The target is a protein from Planctomycetota bacteria, possibly a single domain, annotated with a predicted signal peptide. The binder is a 113-residue nanobody, numbered straight along its chain rather than by an antibody scheme.

Target sequence: MRIIRYLWASPYTALGCLVGATALATGGSGKLVDGVWEFHGGAAVRFLNRLPLPNVAAITLGHSVIGRTAQALEDTRSHERVHVRQFERWGFFMGPAYLGCSVVLWLRGRDYYRDNPFEREAYAKQ

Starting nanobody: DVQLQASGGGSVQAGGSLRLSCVASQNISDFAIVGWYRQVPGSQRERVALIWHGHPQYAGSVEGRFTISRDNAKNSIYLQMNNLKPEDSAVYYCRALLDEEYWGQGTQVTVSS

Co-folded model of the target and the binder:
Amino acid sequence: MRIIRYLWASPYTALGCLVGATALATGGSGKLVDGVWEFHGGAAVRFLNRLPLPNVAAITLGHSVIGRTAQALEDTRSHERVHVRQFERWGFFMGPAYLGCSVVLWLRGRDYYRDNPFEREAYAKQ
Amino acid sequence: DVQLQASGGGSVQAGGSLRLSCVASQNISDFAIVGWYRQVPGSQRERVALIWHGHPQYAGSVEGRFTISRDNAKNSIYLQMNNLKPEDSAVYYCRALLDEEYWGQGTQVTVSS
Repeated sequence: MRIIRYLWASPYTALGCLVGATALATGGSGKLVDGVWEFHGGAAVRFLNRLPLPNVAAITLGHSVIGRTAQALEDTRSHERVHVRQFERWGFFMGPAYLGCSVVLWLRGRDYYRDNPFEREAYAKQ
Repeated sequence: DVQLQASGGGSVQAGGSLRLSCVASQNISDFAIVGWYRQVPGSQRERVALIWHGHPQYAGSVEGRFTISRDNAKNSIYLQMNNLKPEDSAVYYCRALLDEEYWGQGTQVTVSS
């Protein structure tokens, strides 16, 4: 069961761990928390700054989370764990599904982050 | 760098209210997280409340009694504390996250029974 969920989400986990490895190489830190790798500092901050989202505190990629600081990882853990479960359900389709919802919302003049069903679920279940 | 100036602390009887303010030296609309933490001497600093992407979150011990808010026009973060209890006595620190963590100097809240 858990192995299948890890495999289904693994393309995104691999990306997150690559970002995490660059964080570790540049003075950041990482640790395993309840089956999810959490990374912060170093190059992870520059990665977060380059996302097309305003001022991101943390982001989930499969079974990994990239945060600006250790405090940010702690403060957002419950929210980001909902996203981990979303990656387990949607697998490699998670990216297209999330972005597709955001594009539709944006075209309808809605908030493409807050009104996104994935984000609404994360705030509701965190 | 970003500087945070906390104020509004004081002494109050149990059941009373206080409003804490934190003024930032630059536009707070850019901050990913803003919040309030508190510390009793000899203990670890604990989270009281924060705002993240417009969603306030509260420690269970203060939920329903405290309200965090922000006023981007005044570069200020507020904590309205109602129905105060003696166990709420602590130094309260405001916090902001941009590229790194910034902390205010703290303001003392003392609640007497």

The site on the target combines a helical stretch carrying Q71, D75, T76 and H79 with loop residues N55, A57, R68, T69 and Y113, plus Y123 on another helix. All structures and outcomes here come from computational prediction, and none has been measured. Each mutant is built on the baseline, the best design so far, and compared with it.

## Mutant 1: D30->E

Binder D30, in CDR1, makes a backbone hydrogen bond with target N55. Lengthening it leaves predicted binding about the same. E30 only grazes target N55, which suggests that the bond matters little. The baseline stays.

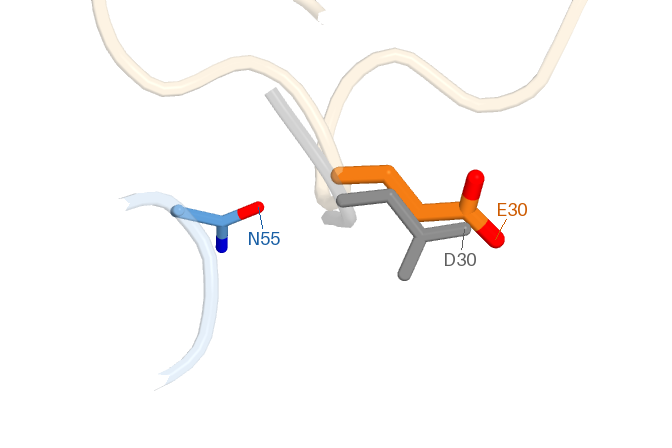
D30->E beside target N55, with the old side chain gray, the new one orange and target residues blue. Each close-up shows one of several predicted models, with close polar atoms joined by dashes; the description keeps to bonds found in a majority of the models.

## Mutant 2: Q57->R

Binder Q57, in CDR2, brushes target D75 and Q126. The modelled interaction is essentially unchanged. R57 hydrogen-bonds to target S78 and binder R47 gains a salt bridge with target D75, but these bring no clear advantage and the mutation is dropped.

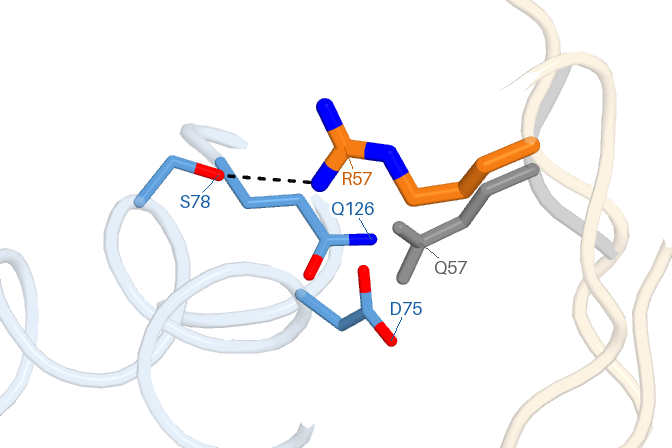
Q57->R with target D75, S78 and Q126.

## Mutant 3: L50->I/D99->N

Binder L50 (CDR2) rests against target D75, while D99 (CDR3) lightly touches target V45 and R68. By the model, this pair is about as likely to bind as the baseline, which stands. I50 keeps the packing and N99 hydrogen-bonds to target R68, so both look like workable substitutes.

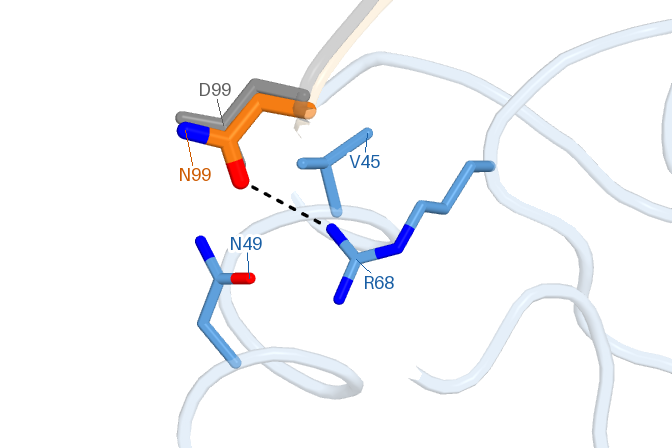
D99->N with target V45, N49 and R68.

## Mutant 4: L50->T

Here binder L50, lying against target D75, changes alone. The mutation is predicted to impair binding and is not kept. T50 hardly reaches target D75, and binder L97 and E101 lose packing on target R68 and Q71, respectively. Threonine is probably too short to fill the space that leucine or isoleucine occupies.

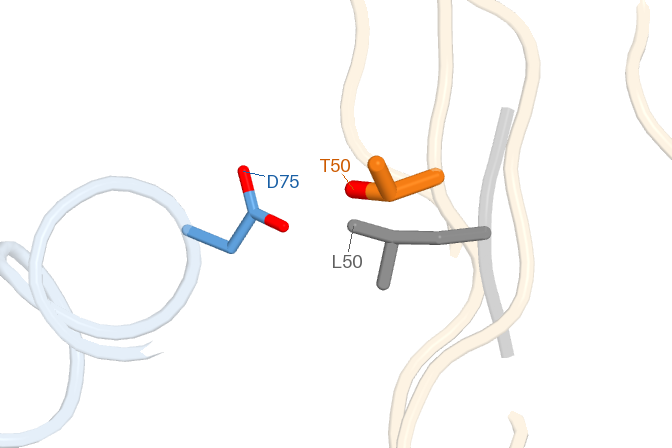
L50->T beside target D75.

## Mutant 5: I33->L/R95->L

Binder I33 (CDR1) contacts target A57, and R95 (CDR3) forms a salt bridge with target D75. The modelled interaction gets weaker, so the baseline holds. L33 shifts onto target D75, while L95 barely meets target Q71 and D75. Losing the charge pair is a plausible cause, though the two mutations cannot be separated.

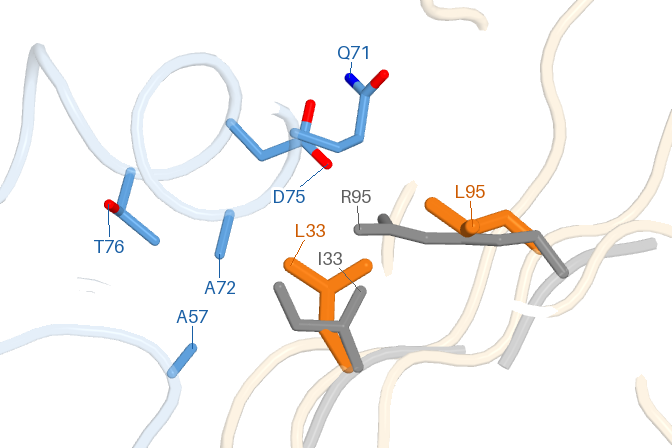
I33->L/R95->L with target A57, Q71, A72, D75 and T76.

## Mutant 6: L50->Y/R95->I

Both binder residues meet target D75, L50 by packing and R95 through its salt bridge. This mutant is far less likely to bind, by the model, and is discarded. With no reliable pose to inspect, I can only suggest that added bulk and a lost positive charge suit the area around that aspartate poorly.

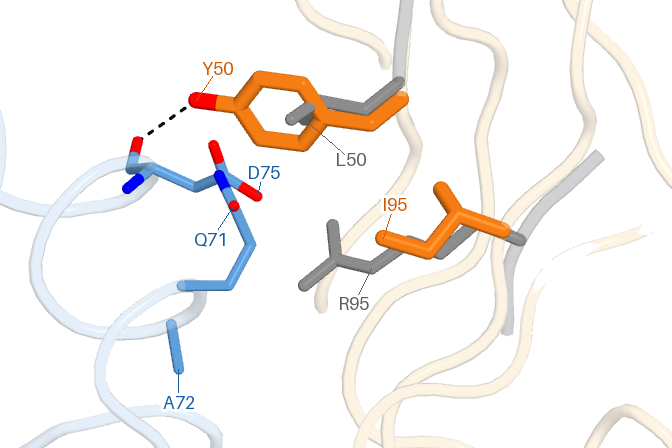
L50->Y/R95->I with target Q71, A72 and D75.

## Mutant 7: F31->L/L97->W

Binder F31 (CDR1) skims target N55, and L97 (CDR3) sits against target A57 and R68. The pair is predicted to diminish binding sharply and is set aside. The model cannot place the nanobody with confidence. Tryptophan may be too large for the leucine's space, but F31->L could also contribute.

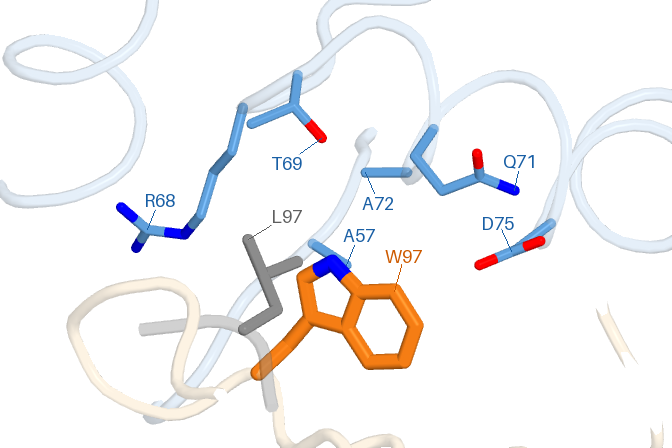
L97->W with target A57, R68, T69, Q71, A72 and D75.

## Mutant 8: D30->N/W52->L

Binder D30 has its backbone hydrogen bond with target N55, and W52 (CDR2) lies on target T76 and H79. Together the mutations are predicted to improve binding, and they become the baseline.

N30 keeps its bond, while L52 retains the tryptophan's contacts and adds target Y123. Binder Q57 also engages target Q126. A slimmer, more flexible side chain may settle here better than a rigid ring, although the credit belongs to the pair.

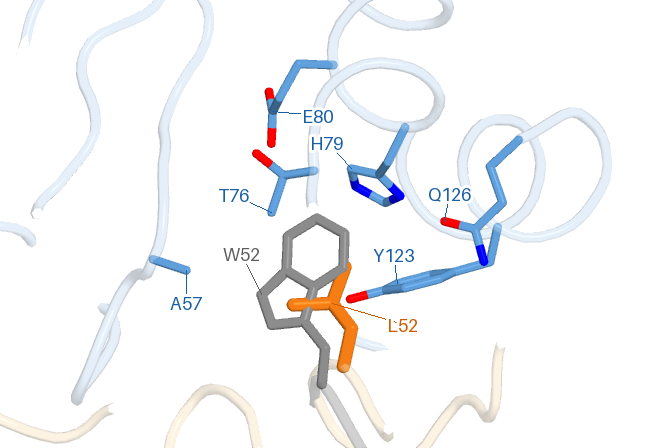
W52->L with target A57, T76, H79, E80, Y123 and Q126.

## Mutant 9: N30->H/L97->I

Binder N30 bonds with target N55, and L97 contacts target A57 and R68. The modelled interaction gets much weaker, and neither mutation is kept. H30 preserves the backbone bond, but I97 trades target A57 for A72, and binder E101 stops packing on target T69. Branching closer to the backbone may shift CDR3, though these modest changes do not fully explain so large a drop.

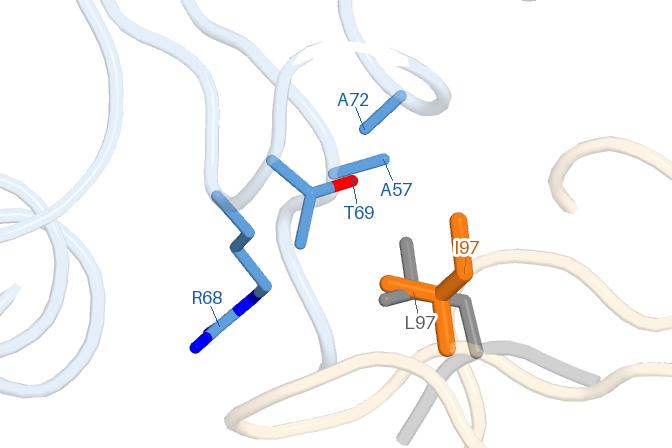
L97->I with target A57, R68, T69 and A72.

## Mutant 10: L97->Y

Binder L97, against target A57 and R68, now changes by itself. Tyrosine makes binding less likely, by the model, so leucine stays.

Y97 moves over to target Q71 and A72, hydrogen-bonding to the Q71 backbone and to D75. Meanwhile binder A32 loses target N55 and A57, and binder E101 loses its hydrogen bond to target T69. The new polar contacts apparently do not make up for the disturbed fit along the target's loops.

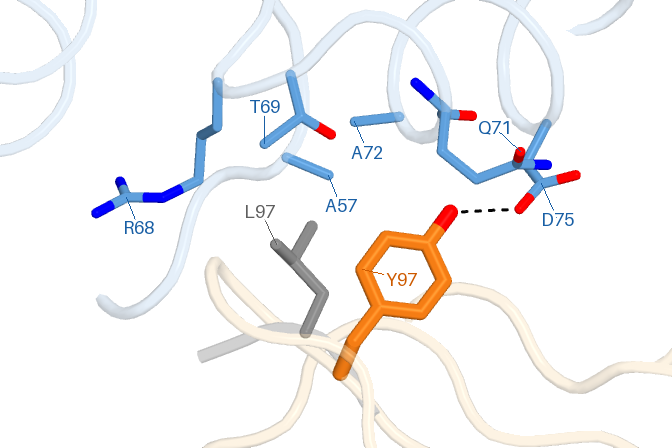
L97->Y with target A57, R68, T69, Q71, A72 and D75.

## Mutant 11: L98->Y

Binder L98, in CDR3, has only glancing contact with target N55 and R68. The mutation makes no real difference to predicted binding and is left behind. Y98 packs against target N55 while binder E101 slips off target Q71, perhaps an even trade.

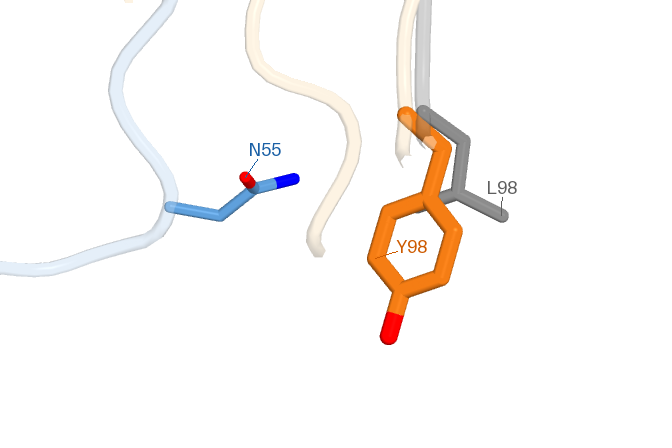
L98->Y beside target N55.

## Mutant 12: E101->H

Binder E101, in CDR3, hydrogen-bonds to target T69 and packs against T69 and Q71. Histidine is predicted to impair binding severely, so the baseline is unchanged. No trustworthy pose emerges. A carboxylate is a good hydrogen-bond acceptor, and a mostly neutral ring probably cannot reproduce its fit at target T69.

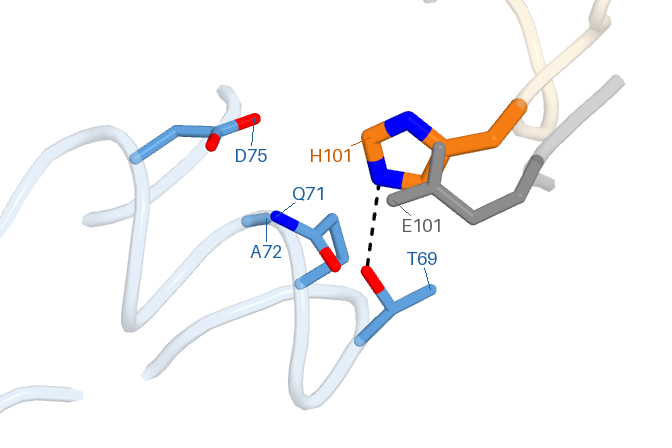
E101->H with target T69, Q71, A72 and D75.

## Mutant 13: L52->R

Binder L52 touches target T76, H79 and Y123. Arginine is predicted to boost binding and joins the baseline.

R52 still packs on target T76, but now forms a salt bridge with target E80 and a hydrogen bond to the backbone of target A58. Its long stem can likely supply the packing while its charged tip reaches polar partners that leucine cannot use.

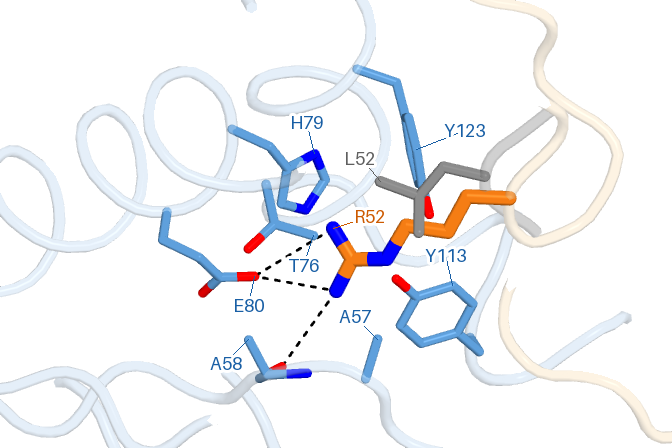
L52->R with target A57, A58, T76, H79, E80, Y113 and Y123.

## Mutant 14: H55->G

Binder H55, in CDR2, leans on target Y123. With glycine the modelled interaction weakens, so histidine is retained. G55 makes no lasting contact, and binder R52 abandons target A58 and E80 for H79 and Q126. The histidine may therefore both cover the tyrosine and help hold CDR2 in shape.

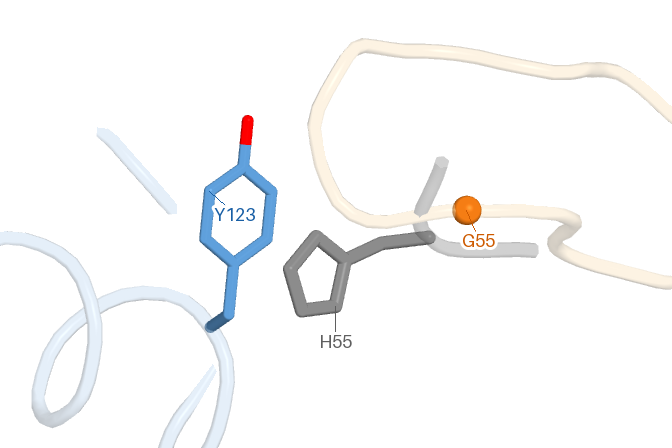
H55->G beside target Y123.

## Mutant 15: F31->M/E101->D

Binder F31 is just in touch with target N55, while E101 hydrogen-bonds to target T69 and packs there and on Q71. This mutant is more likely to bind, by the model, and becomes the baseline.

M31 remains peripheral, and D101 keeps its hold on target T69 while leaving Q71. Binder H53 gains hydrogen bonds to target Y113 and Y123, and framework Y37 packs on target D75, though binder N30 loses its bond to target N55. The shorter acid may let the nanobody seat better, but neither mutation is tested alone.

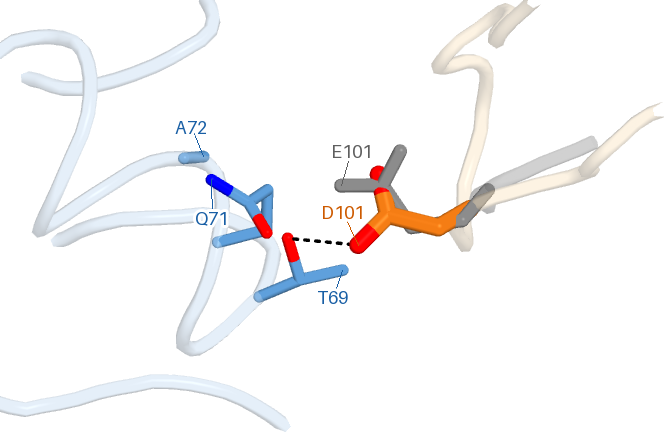
E101->D with target T69, Q71 and A72.

## Mutant 16: S29->T/D101->R

Binder S29 (CDR1) scarcely contacts target N55, and D101 hydrogen-bonds to and packs on target T69. Predicted binding falls steeply, and the pair is rejected. The pose is too uncertain to read. Charge reversal at binder position 101 is the likelier culprit, given the histidine result, but S29->T is not ruled out.

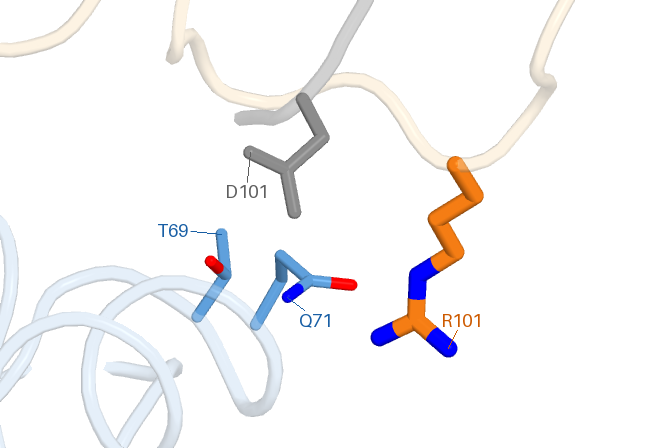
D101->R laid onto the earlier design's pose, with target T69 and Q71.

## Mutant 17: L50->F/R52->S

Binder L50 packs against target D75, while R52 engages target A58, T76 and E80. The modelled interaction becomes far weaker, and the baseline remains. F50 still meets target D75, but S52 only brushes target T76 and Y123, and binder H53 loses its hydrogen bonds to target Y113 and Y123. Serine's short reach is a likely cause, possibly compounded by phenylalanine's bulk.

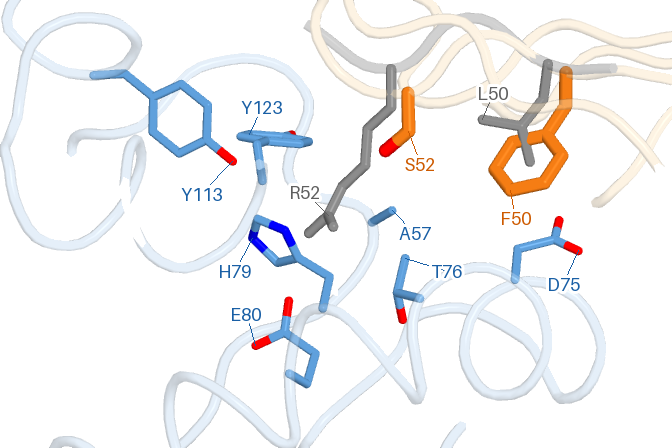
L50->F/R52->S with target A57, D75, T76, H79, E80, Y113 and Y123.

## The best design and what this target wants

The best design is mutant 15, which carries D30->N/F31->M/W52->R/E101->D relative to the start. It is predicted to bind far better than the starting nanobody, with a confidently modelled interface.

Final nanobody: DVQLQASGGGSVQAGGSLRLSCVASQNISNMAIVGWYRQVPGSQRERVALIRHGHPQYAGSVEGRFTISRDNAKNSIYLQMNNLKPEDSAVYYCRALLDEDYWGQGTQVTVSS

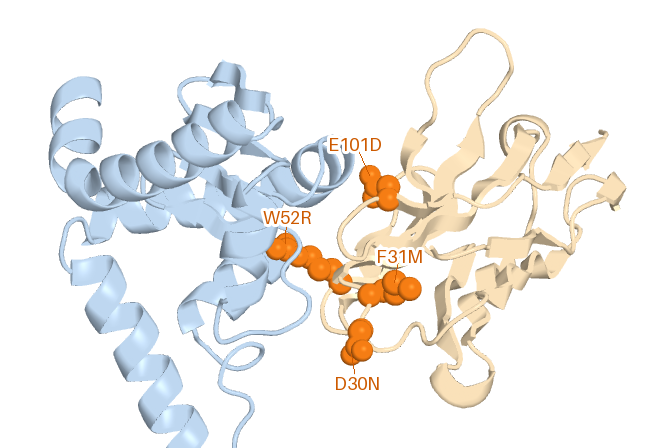
The final complex, with the target pale blue, the binder pale orange and side chains that differ from the start as orange spheres.

The predictions favor positive charge facing the target's acids: binder R52 for target E80, and binder R95 for target D75. Binder Y37 and R47 also hydrogen-bond to that aspartate, and a medium aliphatic side chain at binder position 50, leucine or isoleucine, packs against it.

In CDR3, they favor leucine at binder position 97, against target A57 and R68, and an acid at 101 for target T69. In CDR2, binder H53 bonds to target Y113 and Y123, and binder H55 needs its side chain to cover the latter. Binder positions 57, 98 and 99 tolerate the substitutions tried, as does position 30 with glutamate or asparagine.

By the model, avoid threonine at binder position 50, tyrosine at 97, glycine at 55 and histidine at 101. Aromatics at 50, serine at 52, aliphatics at 95, tryptophan or isoleucine at 97 and arginine at 101 also look unfavorable, though each appears only alongside another mutation.